# Refining a minibinder against an Amycolatopsis winged helix protein

The starting design is a 90-residue helical minibinder set against a winged helix DNA-binding domain-containing protein from Amycolatopsis. All structures and binding effects here come from computation, not from experiment.

Target sequence: MTAAERPAVPTFQRELDPLLLQPIRLLAMCLLADMRWSDDLTLARALRVHPRSCAVHTDHLRAAGYVEIRAYCRRTKLRLTPLGLDRLTEHVTALHRVADTAAQLISARRAEVQPPVCDSRSDEPLKPA

Starting design: GDDDDDFFFFFFFISNPDGLEAFSLFLEFLWAIIQQIIKQRKNPNYKVDEKELEKFLKEFKKAAKNNPFLAYYTKQLDVLLDFIIERSSS

Folding the sequences together gives this model.
């Protein structure tokens, strides 16, 4: 269980999206994951951010093609695109892989300090891929 | 920039064993939401499993309890869960 044999090609290089490493943008996409139209002020309230800050984040998402924004009669509505849902799913999956790798490294360090008294069965598939 | 501070936030989770547990529960929560929304889109009669989502959020709050930085996000996740449940019931 050595990290040196794995991190030569970090899994996040191709699947992590820098736009979604920002928590507000990640949560915004999760709120829009049903691909329904949502009012921009309602979204800002749910995210607990100022509407102006929310608009900056959602404009980044629009520019990437992850959300569609429409203005109608002084109202702005947003909807996640199919591309946005795919990228959200890939990003969260990649975060899981990074977290799994970190957990294995931490477990390996604890095992080095812990006396090997008995061989406990691995109950979970946390082995490195 | 403000984006740089957010990147340090995520890396802090990964580099700390106690933060890693909370981060893993945060990811399980997001993954469960995404999967249930996808299932509901494919089958409109599918109902979101509120107990499962509440379980993950409760475990995250427990893991984040002694870290004020992580605990800050519990309010945002509460509102997120309420929002998703409300929309899935319409």
């Amino acid at each position: 269980m050595t990290a040196a044999e794995r991190p030569a090609v970090p899994t996040f290089q191709r699947e992590l999206d820098p736009l979604l490493l920002q928590p507000i943008r990640l949560l915004a996409m999760c709120l829009l994951a049903d691909m329904r139209w949502s009012d921009d002020l309602t979204l800002a309230r749910a995210l607990r951010v100022h509407p102006r800050s929310c608009a900056v984040h959602t404009d980044h998402l629009r520019a990437a093609g992850y959300v569609e924004i429409r203005a109608y009669c002084r109202r702005t509505k947003l909807r996640l695109t199919p591309l946005g849902l795919d990228r959200l799913t890939e990003h969260v999956t990649a975060l899981h892989r990074v977290a799994d790798t970190a957990a294995q490294l931490i477990s390996a360090r604890r095992a080095e300090v812990q006396p090997p008294v008995c061989d406990s069965r691995s109950d979970e598939p946390l082995k490195p891929a | 920039g403000d984006d740089d501070d957010d990147f340090f936030f995520f890396f802090f989770f990964i580099s700390n064993p106690d933060g890693l547990e909370a981060f893993s529960l945060f990811l399980e929560f997001l993954w469960a939401i995404i999967q249930q929304i996808i299932k509901q889109r494919k089958n409109p009669n599918y109902k979101v499993d509120e107990k499962e989502l509440e379980k993950f959020l409760k475990e995250f709050k427990k893991a984040a309890k002694n870290n004020p930085f992580l605990a800050y996000y519990t309010k945002q996740l509460d509102v997120l869960l309420d929002f998703i449940i409300e929309r899935s019931s319409s």

The binder's helix 2 lies along a largely hydrophobic surface, running from the target's Ala103 past His96, Val92 and Cys30 to a loop bearing Asp34 and Met35. Helix 4 covers the target's Leu31, Ala46 and Arg48 and meets the same loop, while helix 1 touches the target's Leu21 and Pro23. Each round mutates the current lead, the best design so far, and is compared with it.

## Round 1

Changing leucine 80 to tryptophan in helix 4 makes predicted binding weaker. The binder's Leu80 packs against the target's Leu31, but the mutant cannot be placed with confidence, so its contacts are unknown. The bulky double ring may be hard to accommodate here.

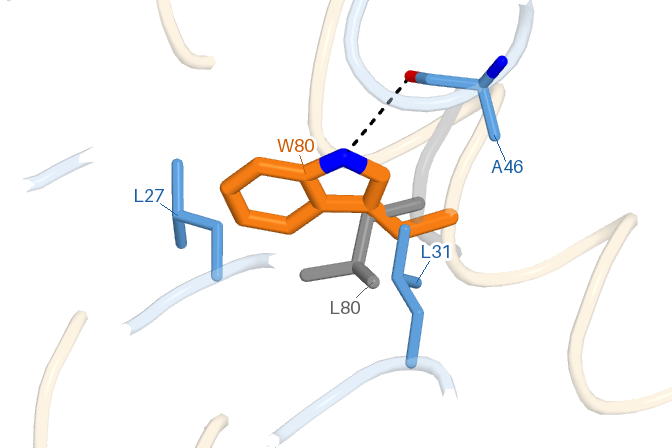
Leucine 80 to tryptophan beside the target's Leu27, Leu31 and Ala46, with the old side chain in gray, the new one in orange and target residues in blue. These views use one predicted model apiece and draw its polar contacts as dashes; the text counts only contacts that most of the models share.

## Round 2

With arginine 87 to lysine, near the end of helix 4, computed binding goes down sharply. The binder's Arg87 forms a salt bridge with the target's Asp34 and hydrogen bonds with Ser38 and the Arg36 backbone. No reliable arrangement emerges for the mutant. Lysine keeps the charge, but its single amino group probably cannot serve these partners as arginine's broad guanidinium group does.

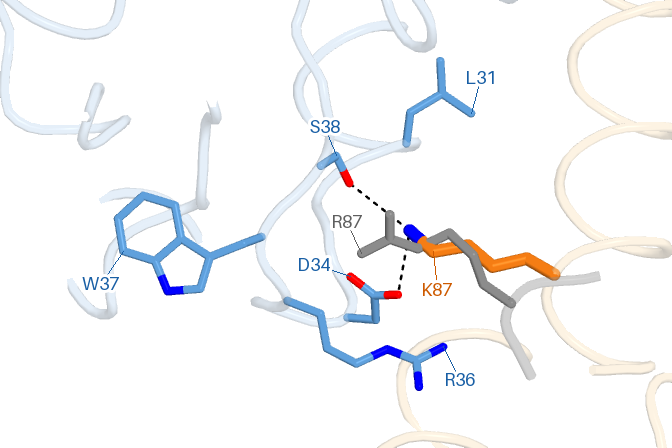
Arginine 87 to lysine with the target's Asp34, Arg36, Trp37 and Ser38.

## Round 3

Mutating isoleucine 37 to glutamine in helix 2 makes predicted binding much stronger. The binder's Ile37 rests on the target's Ala33 and Asp34. Glutamine keeps those contacts and adds a hydrogen bond to the target's Cys30 backbone, which a hydrocarbon side chain cannot do.

Packing also spreads: the binder's Ile34, Ile38 and Leu77 now reach the target's Cys30, Leu85 and Leu27, respectively. The amide plausibly satisfies an available backbone group and helps seat the binder. This design becomes the current lead, and Gln37 carries forward.

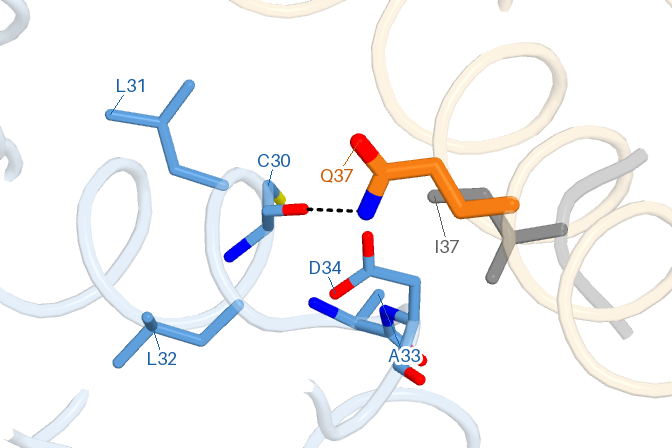
Isoleucine 37 to glutamine beside the target's stretch from Cys30 to Asp34.

## Round 4

Tyrosine 73 to glutamate, in helix 4, is predicted to impair binding. The tyrosine ring lies against the target's Pro23, whereas glutamate finds no lasting partner, and the binder's Leu77 loses the target's Leu27. A negative charge may be unwelcome beside this nonpolar patch.

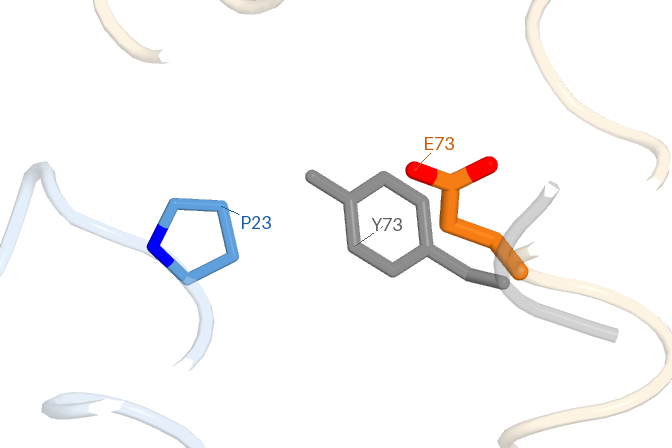
Tyrosine 73 to glutamate next to the target's Pro23.

## Round 5

This round combines phenylalanine 26 to histidine, leucine 30 to phenylalanine and glutamine 76 to glutamate. The predicted effect is strongly negative.

In the current lead, the binder's Phe26 and Leu30 cover the target's Leu26, Leu27 and Cys30, while its Gln76 hydrogen bonds to the target's Leu47 backbone. The mutant's placement is too uncertain to read. Added polarity, crowding or the loss of glutamine's hydrogen bond donor could each contribute.

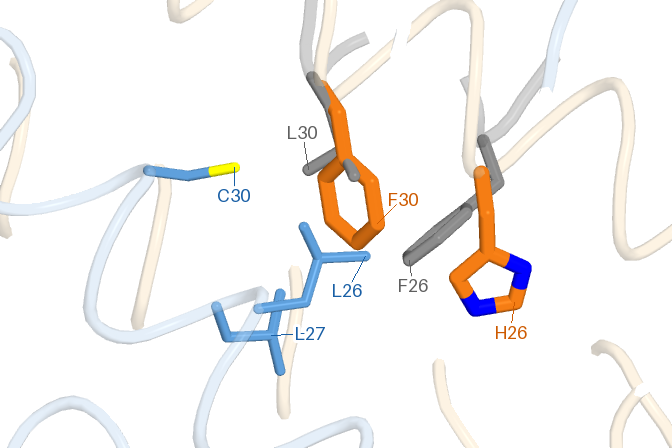
Leucine 30 to phenylalanine and phenylalanine 26 to histidine with the target's Leu26, Leu27 and Cys30.

## Round 6

Three mutations go into helix 4: lysine 75 to serine, valine 79 to tryptophan and leucine 80 to tryptophan. Predicted binding is much weaker.

The binder's Ser75 only grazes the target's Arg48, which the lysine packed against. Its Trp79 adds the target's Arg45 to the Ala46 and Arg48 that valine touched, and Trp80 keeps leucine's partners. However, the binder's Gln76 loses its hydrogen bond, and its Leu77 and Arg87 lose packing. The large rings may displace the helix, though no mutation is isolated.

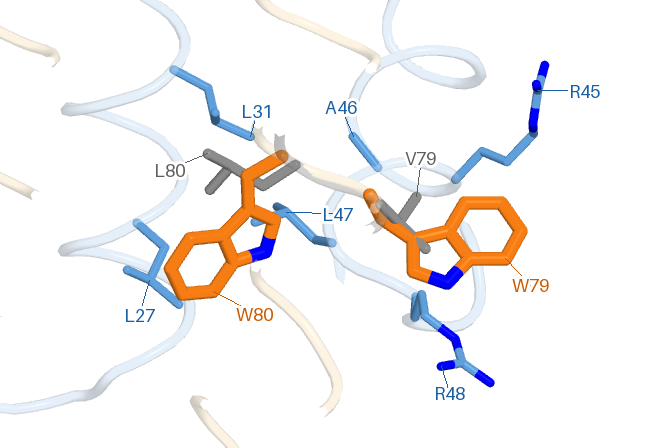
Leucine 80 to tryptophan and valine 79 to tryptophan near the target's Leu27, Leu31 and Arg45 to Arg48.

## Round 7

Together, phenylalanine 13 to leucine, leucine 30 to alanine and arginine 41 to lysine send computed binding far down. The binder's position 13 has no steady target contact either way, and Lys41 meets the target's Met35 as arginine did.

The clearest loss is at the binder's position 30, where alanine leaves the target's Leu26 and scarcely reaches Cys30. A hydrophobic gap is a plausible but unproven cause. A new salt bridge from the binder's Asp6 to the target's Arg25 does not compensate.

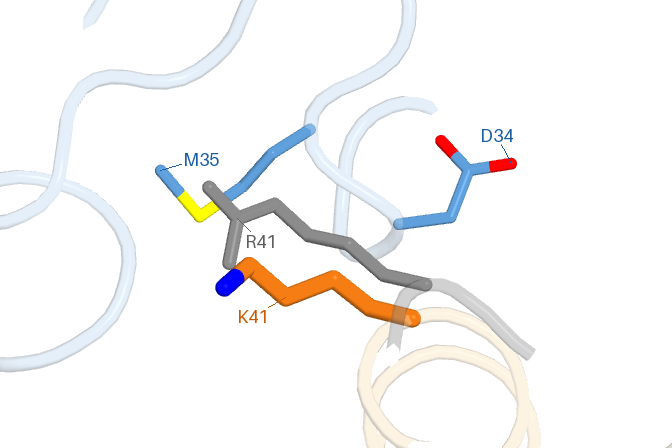
Arginine 41 to lysine beside the target's Asp34 and Met35.

## Round 8

Leucine 27 to phenylalanine, leucine 30 to phenylalanine and valine 79 to proline are jointly predicted to impair binding severely. The binder's Phe27 keeps the target's Leu95 but loses His96, and its Phe30 trades the target's Leu26 for Leu27. Pro79 retains valine's contacts, although proline tends to distort a helix.

New contacts appear toward the ends of the interface, but the binder's Gln37 and Gln76 both lose their hydrogen bonds to the target backbone. This suggests a shifted fit, to which any of the mutations could contribute.

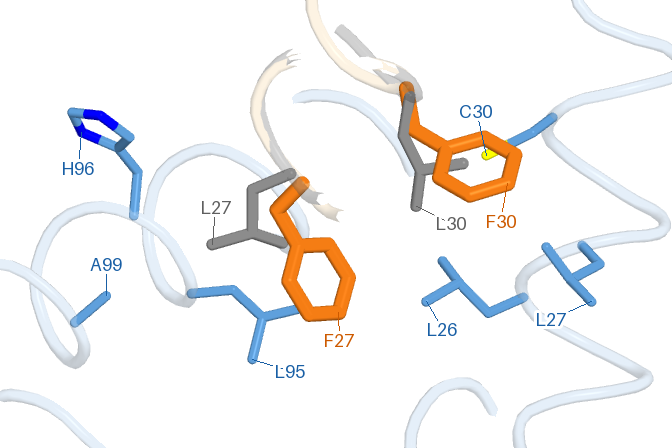
Leucine 27 to phenylalanine and leucine 30 to phenylalanine among the target's Leu26, Leu27, Cys30, Leu95 and His96.

## Round 9

Predicted binding is weaker with arginine 41 to lysine, glutamine 76 to leucine and isoleucine 84 to methionine. The binder's Lys41 again keeps the target's Met35. Its Leu76 packs against the target's Leu27, giving up Arg48 and the hydrogen bond to Leu47, and its Met84 lacks isoleucine's contact with the target's Leu31.

Helix 2 gains some contacts, while the binder's Leu77 and Phe83 lose some. A looser helix 4 may therefore explain the combined result.

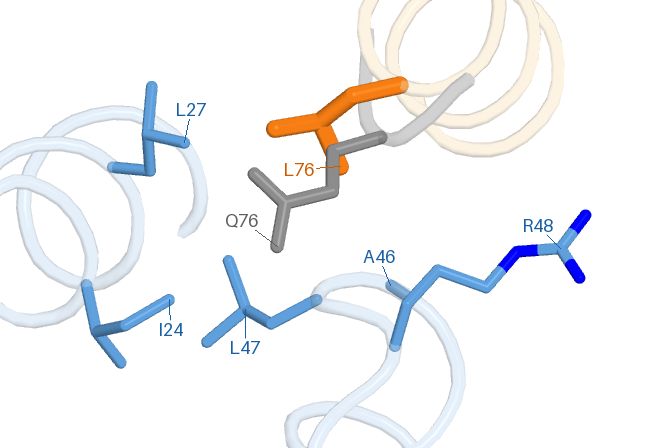
Glutamine 76 to leucine with the target's Leu27, Leu47 and Arg48.

## Round 10

Tyrosine 73 to lysine leaves predicted binding about the same. Like glutamate in round 4, lysine loses the target's Pro23, and the binder's Arg87 also drops its hydrogen bond to the target's Ser38. The ring contact thus seems dispensable, and glutamate's penalty probably reflects something particular to it, such as its negative charge. The current lead keeps tyrosine.

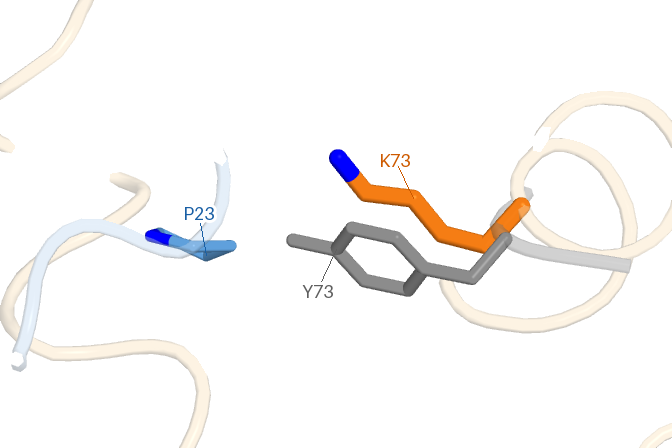
Tyrosine 73 to lysine next to the target's Pro23.

## Round 11

When helix 2 takes the mutation tryptophan 31 to tyrosine, computed binding goes down steeply. Tryptophan spans the target's Thr89 and Val92, while tyrosine holds only Val92. The binder's Ile34, Leu77 and Arg87 also lose packing, which suggests that tyrosine disturbs the fit well beyond its own site.

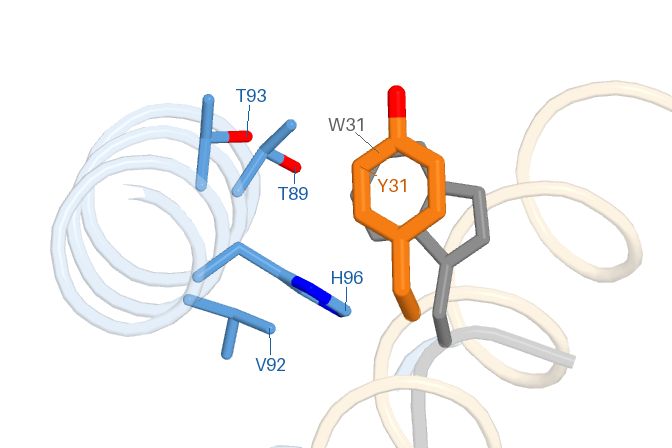
Tryptophan 31 to tyrosine with the target's Thr89, Val92, Thr93 and His96.

## Round 12

For tryptophan 31 to serine, the predicted effect is neutral. Serine gives up the packing on the target's Thr89 and Val92 but hydrogen bonds to its His96, and the binder's Gln37 gains a hydrogen bond to the target's Leu31 backbone.

These polar contacts may offset the missing ring. Smaller size alone therefore cannot explain tyrosine's result. Tryptophan stays in the current lead.

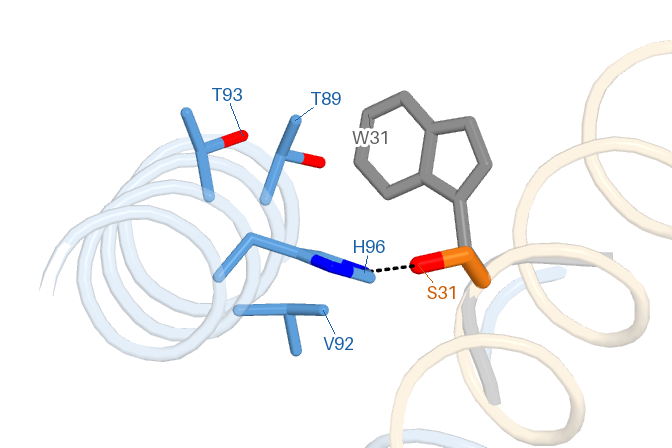
Tryptophan 31 to serine with the target's Thr89, Val92, Thr93 and His96.

## Round 13

Computed binding holds steady with leucine 80 to phenylalanine. The ring keeps leucine's contacts with the target's Leu27 and Leu31 and adds Cys30, without a clear benefit, so it is not adopted. The site appears to accept a single ring more readily than tryptophan, although round 1 used a different parent design.

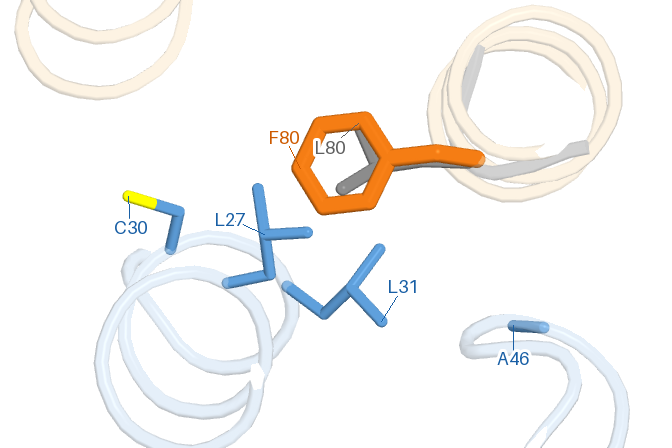
Leucine 80 to phenylalanine near the target's Leu27, Cys30 and Leu31.

## Round 14

Helix 2 receives leucine 27 to asparagine, glutamate 28 to aspartate and glutamine 37 to glutamate, and predicted binding is far weaker. The complex is too uncertain to assign contacts.

Chemistry suggests possible causes, which this round cannot separate. The binder's Asn27 removes a hydrophobic partner for the target's Leu95 and His96. Its Glu37 cannot donate glutamine's hydrogen bond and would bring negative charge near the target's Asp34. The original Glu28 only brushes the target's His96, so has little contact to lose.

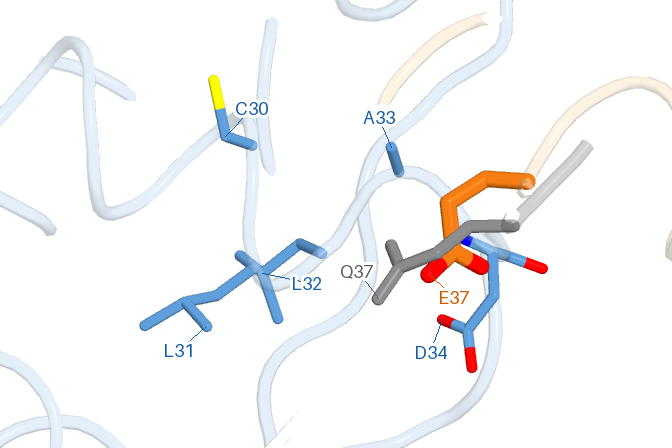
Glutamine 37 to glutamate beside the target's stretch from Cys30 to Asp34.

## Round 15

Helix 2 receives glutamate 28 to asparagine, isoleucine 38 to valine and arginine 41 to histidine, and the predicted effect is positive. The binder's Asn28 turns a glancing contact with the target's His96 into a hydrogen bond. Val38 packs against the target's Leu85 as isoleucine did. His41 keeps the target's Met35 and adds both packing on Asp34 and a hydrogen bond to its backbone.

Shorter polar side chains may be better placed to reach these partners, but the gain belongs to the set. All three mutations carry forward in the new current lead.

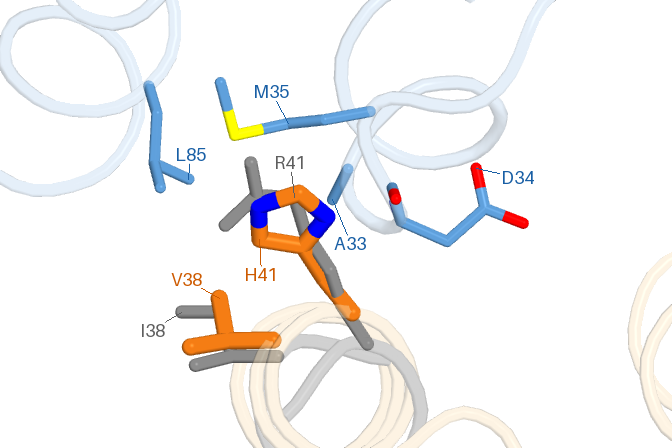
Arginine 41 to histidine and isoleucine 38 to valine with the target's Asp34, Met35 and Leu85.

## Round 16

Aspartate 6 to glycine, proline 17 to glutamate and serine 88 to alanine leave computed binding essentially unchanged. The binder's position 6 still only skims the target, and position 88 has no steady partner. Its Glu17 keeps proline's contact with the target's Ile106 and adds a salt bridge to Arg110. At the rim, competition from water may limit the value of such a pair. None of the mutations is kept.

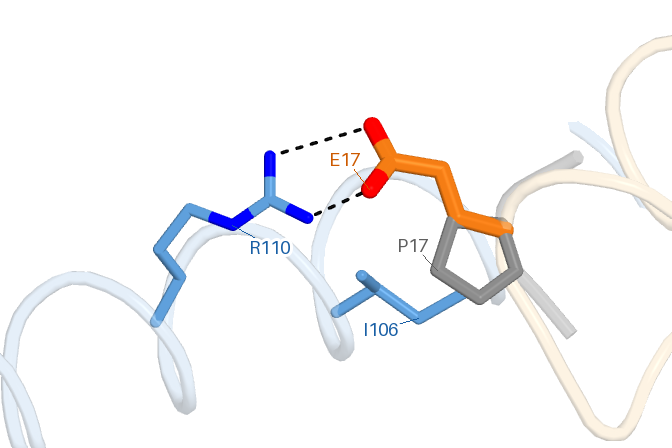
Proline 17 to glutamate beside the target's Ile106 and Arg110.

## Round 17

Tryptophan 31 to serine, now in the updated current lead, makes no appreciable difference to predicted binding. Here tryptophan packs against the target's Thr89, Val92 and His96. Serine again hydrogen bonds to His96, while the binder's Asn28 loses its own bond to that residue, so the two may compete. Gains elsewhere, including a backbone hydrogen bond from the binder's Leu27 to the same histidine, may balance the losses. Tryptophan is retained.

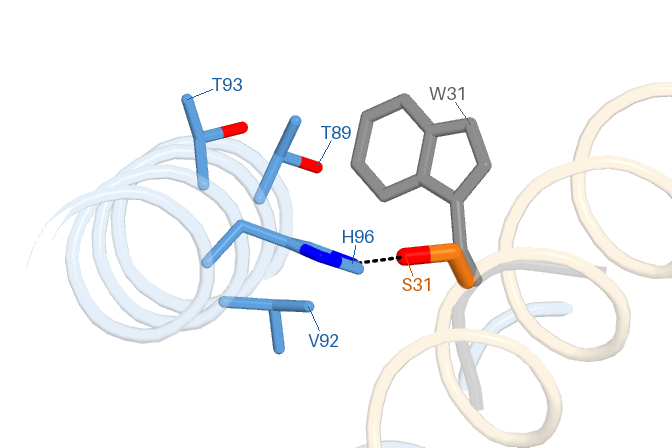
Tryptophan 31 to serine with the target's Thr89, Val92, Thr93 and His96.

## Round 18

With phenylalanine 10 to leucine, tyrosine 73 to phenylalanine and glutamine 76 to threonine, the predicted effect is negligible. The binder's Leu10 loses the target's Leu21, while its Phe73 sits more firmly on the target's Pro23 than tyrosine did.

The binder's Thr76 replaces the hydrogen bond to the target's Leu47 backbone with one to Arg48, and packs against Leu47. Losses and gains may cancel, and the current lead stands.

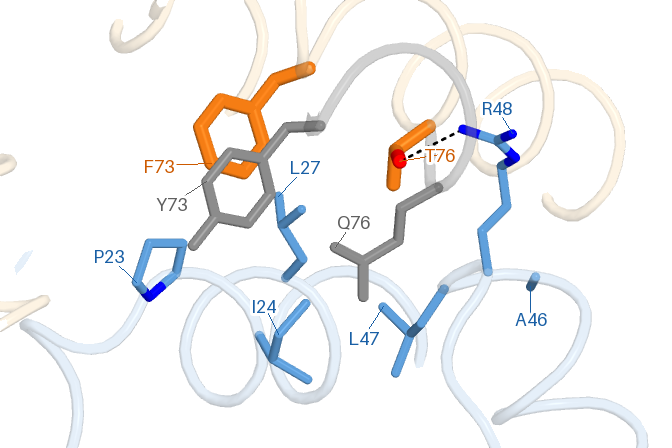
Glutamine 76 to threonine and tyrosine 73 to phenylalanine near the target's Pro23, Leu47 and Arg48.

## Round 19

Lysine 75 to glycine, in helix 4, neither raises nor lowers computed binding noticeably. Both residues make only marginal contact with the target's Arg48, and the binder's Phe10 picks up the target's Leu95. Removing a positive charge near an arginine might be expected to help, but they seem to interact too little for it to matter. The mutation is not kept.

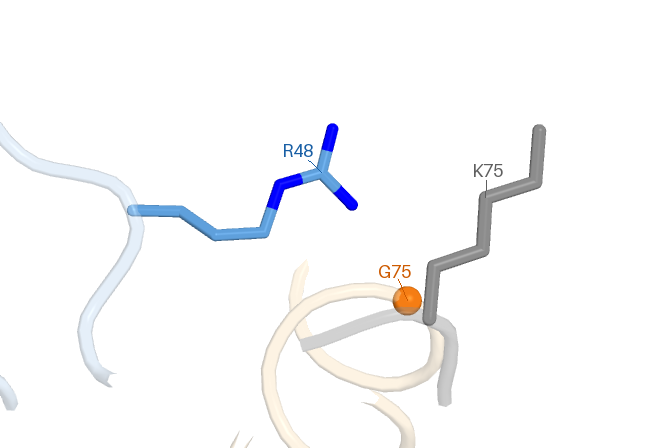
Lysine 75 to glycine next to the target's Arg48.

## The final design

The best design is the one from round 15, carrying glutamate 28 to asparagine, isoleucine 37 to glutamine, isoleucine 38 to valine and arginine 41 to histidine. Its interface is modelled with confidence, and its predicted binding is much stronger than that of the starting design.

Final design: GDDDDDFFFFFFFISNPDGLEAFSLFLNFLWAIIQQQVKQHKNPNYKVDEKELEKFLKEFKKAAKNNPFLAYYTKQLDVLLDFIIERSSS

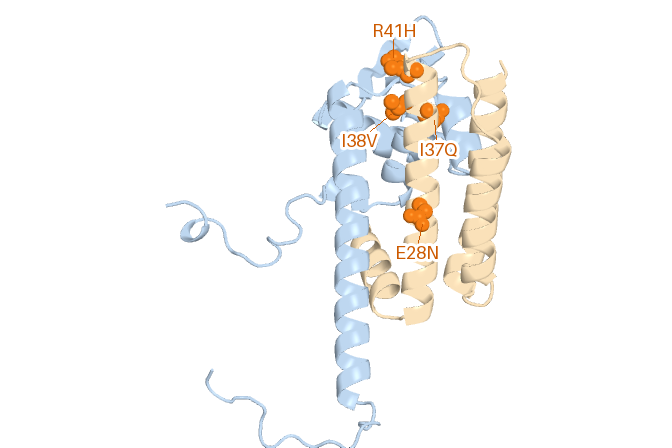
The final complex, with the target in pale blue, the binder in pale orange and the side chains that differ from the start as orange spheres.

## What this target wants from a binder

The predictions favor a hydrophobic core bordered by well-placed hydrogen bonds. The clearest preferences lie around the target's Cys30 to Ser38: glutamine at binder position 37 to bond with the backbone, and arginine rather than lysine at 87 to engage the loop. The binder's Asn28, Val38 and His41 are favored as a group.

In the modelled core, the binder's Leu20, Phe23, Leu27, Leu30 and Ile34 line the target's helices, while Leu80, Phe83 and Ile84 cover its Leu31. Every set altering binder position 27 or 30 sharply lowers predicted binding, so leucine is the cautious choice at both, though neither is tested alone. Position 80 accepts leucine or phenylalanine, position 31 tryptophan or serine, and position 76 appears to suit a neutral hydrogen bonding side chain.

The predictions argue against tryptophan at binder position 80, tyrosine at 31 and glutamate at 73. They show little return from the changes tried at rim positions 6, 17, 75 and 88, and they favor added contacts mainly when the existing packing and backbone hydrogen bonds stay in place.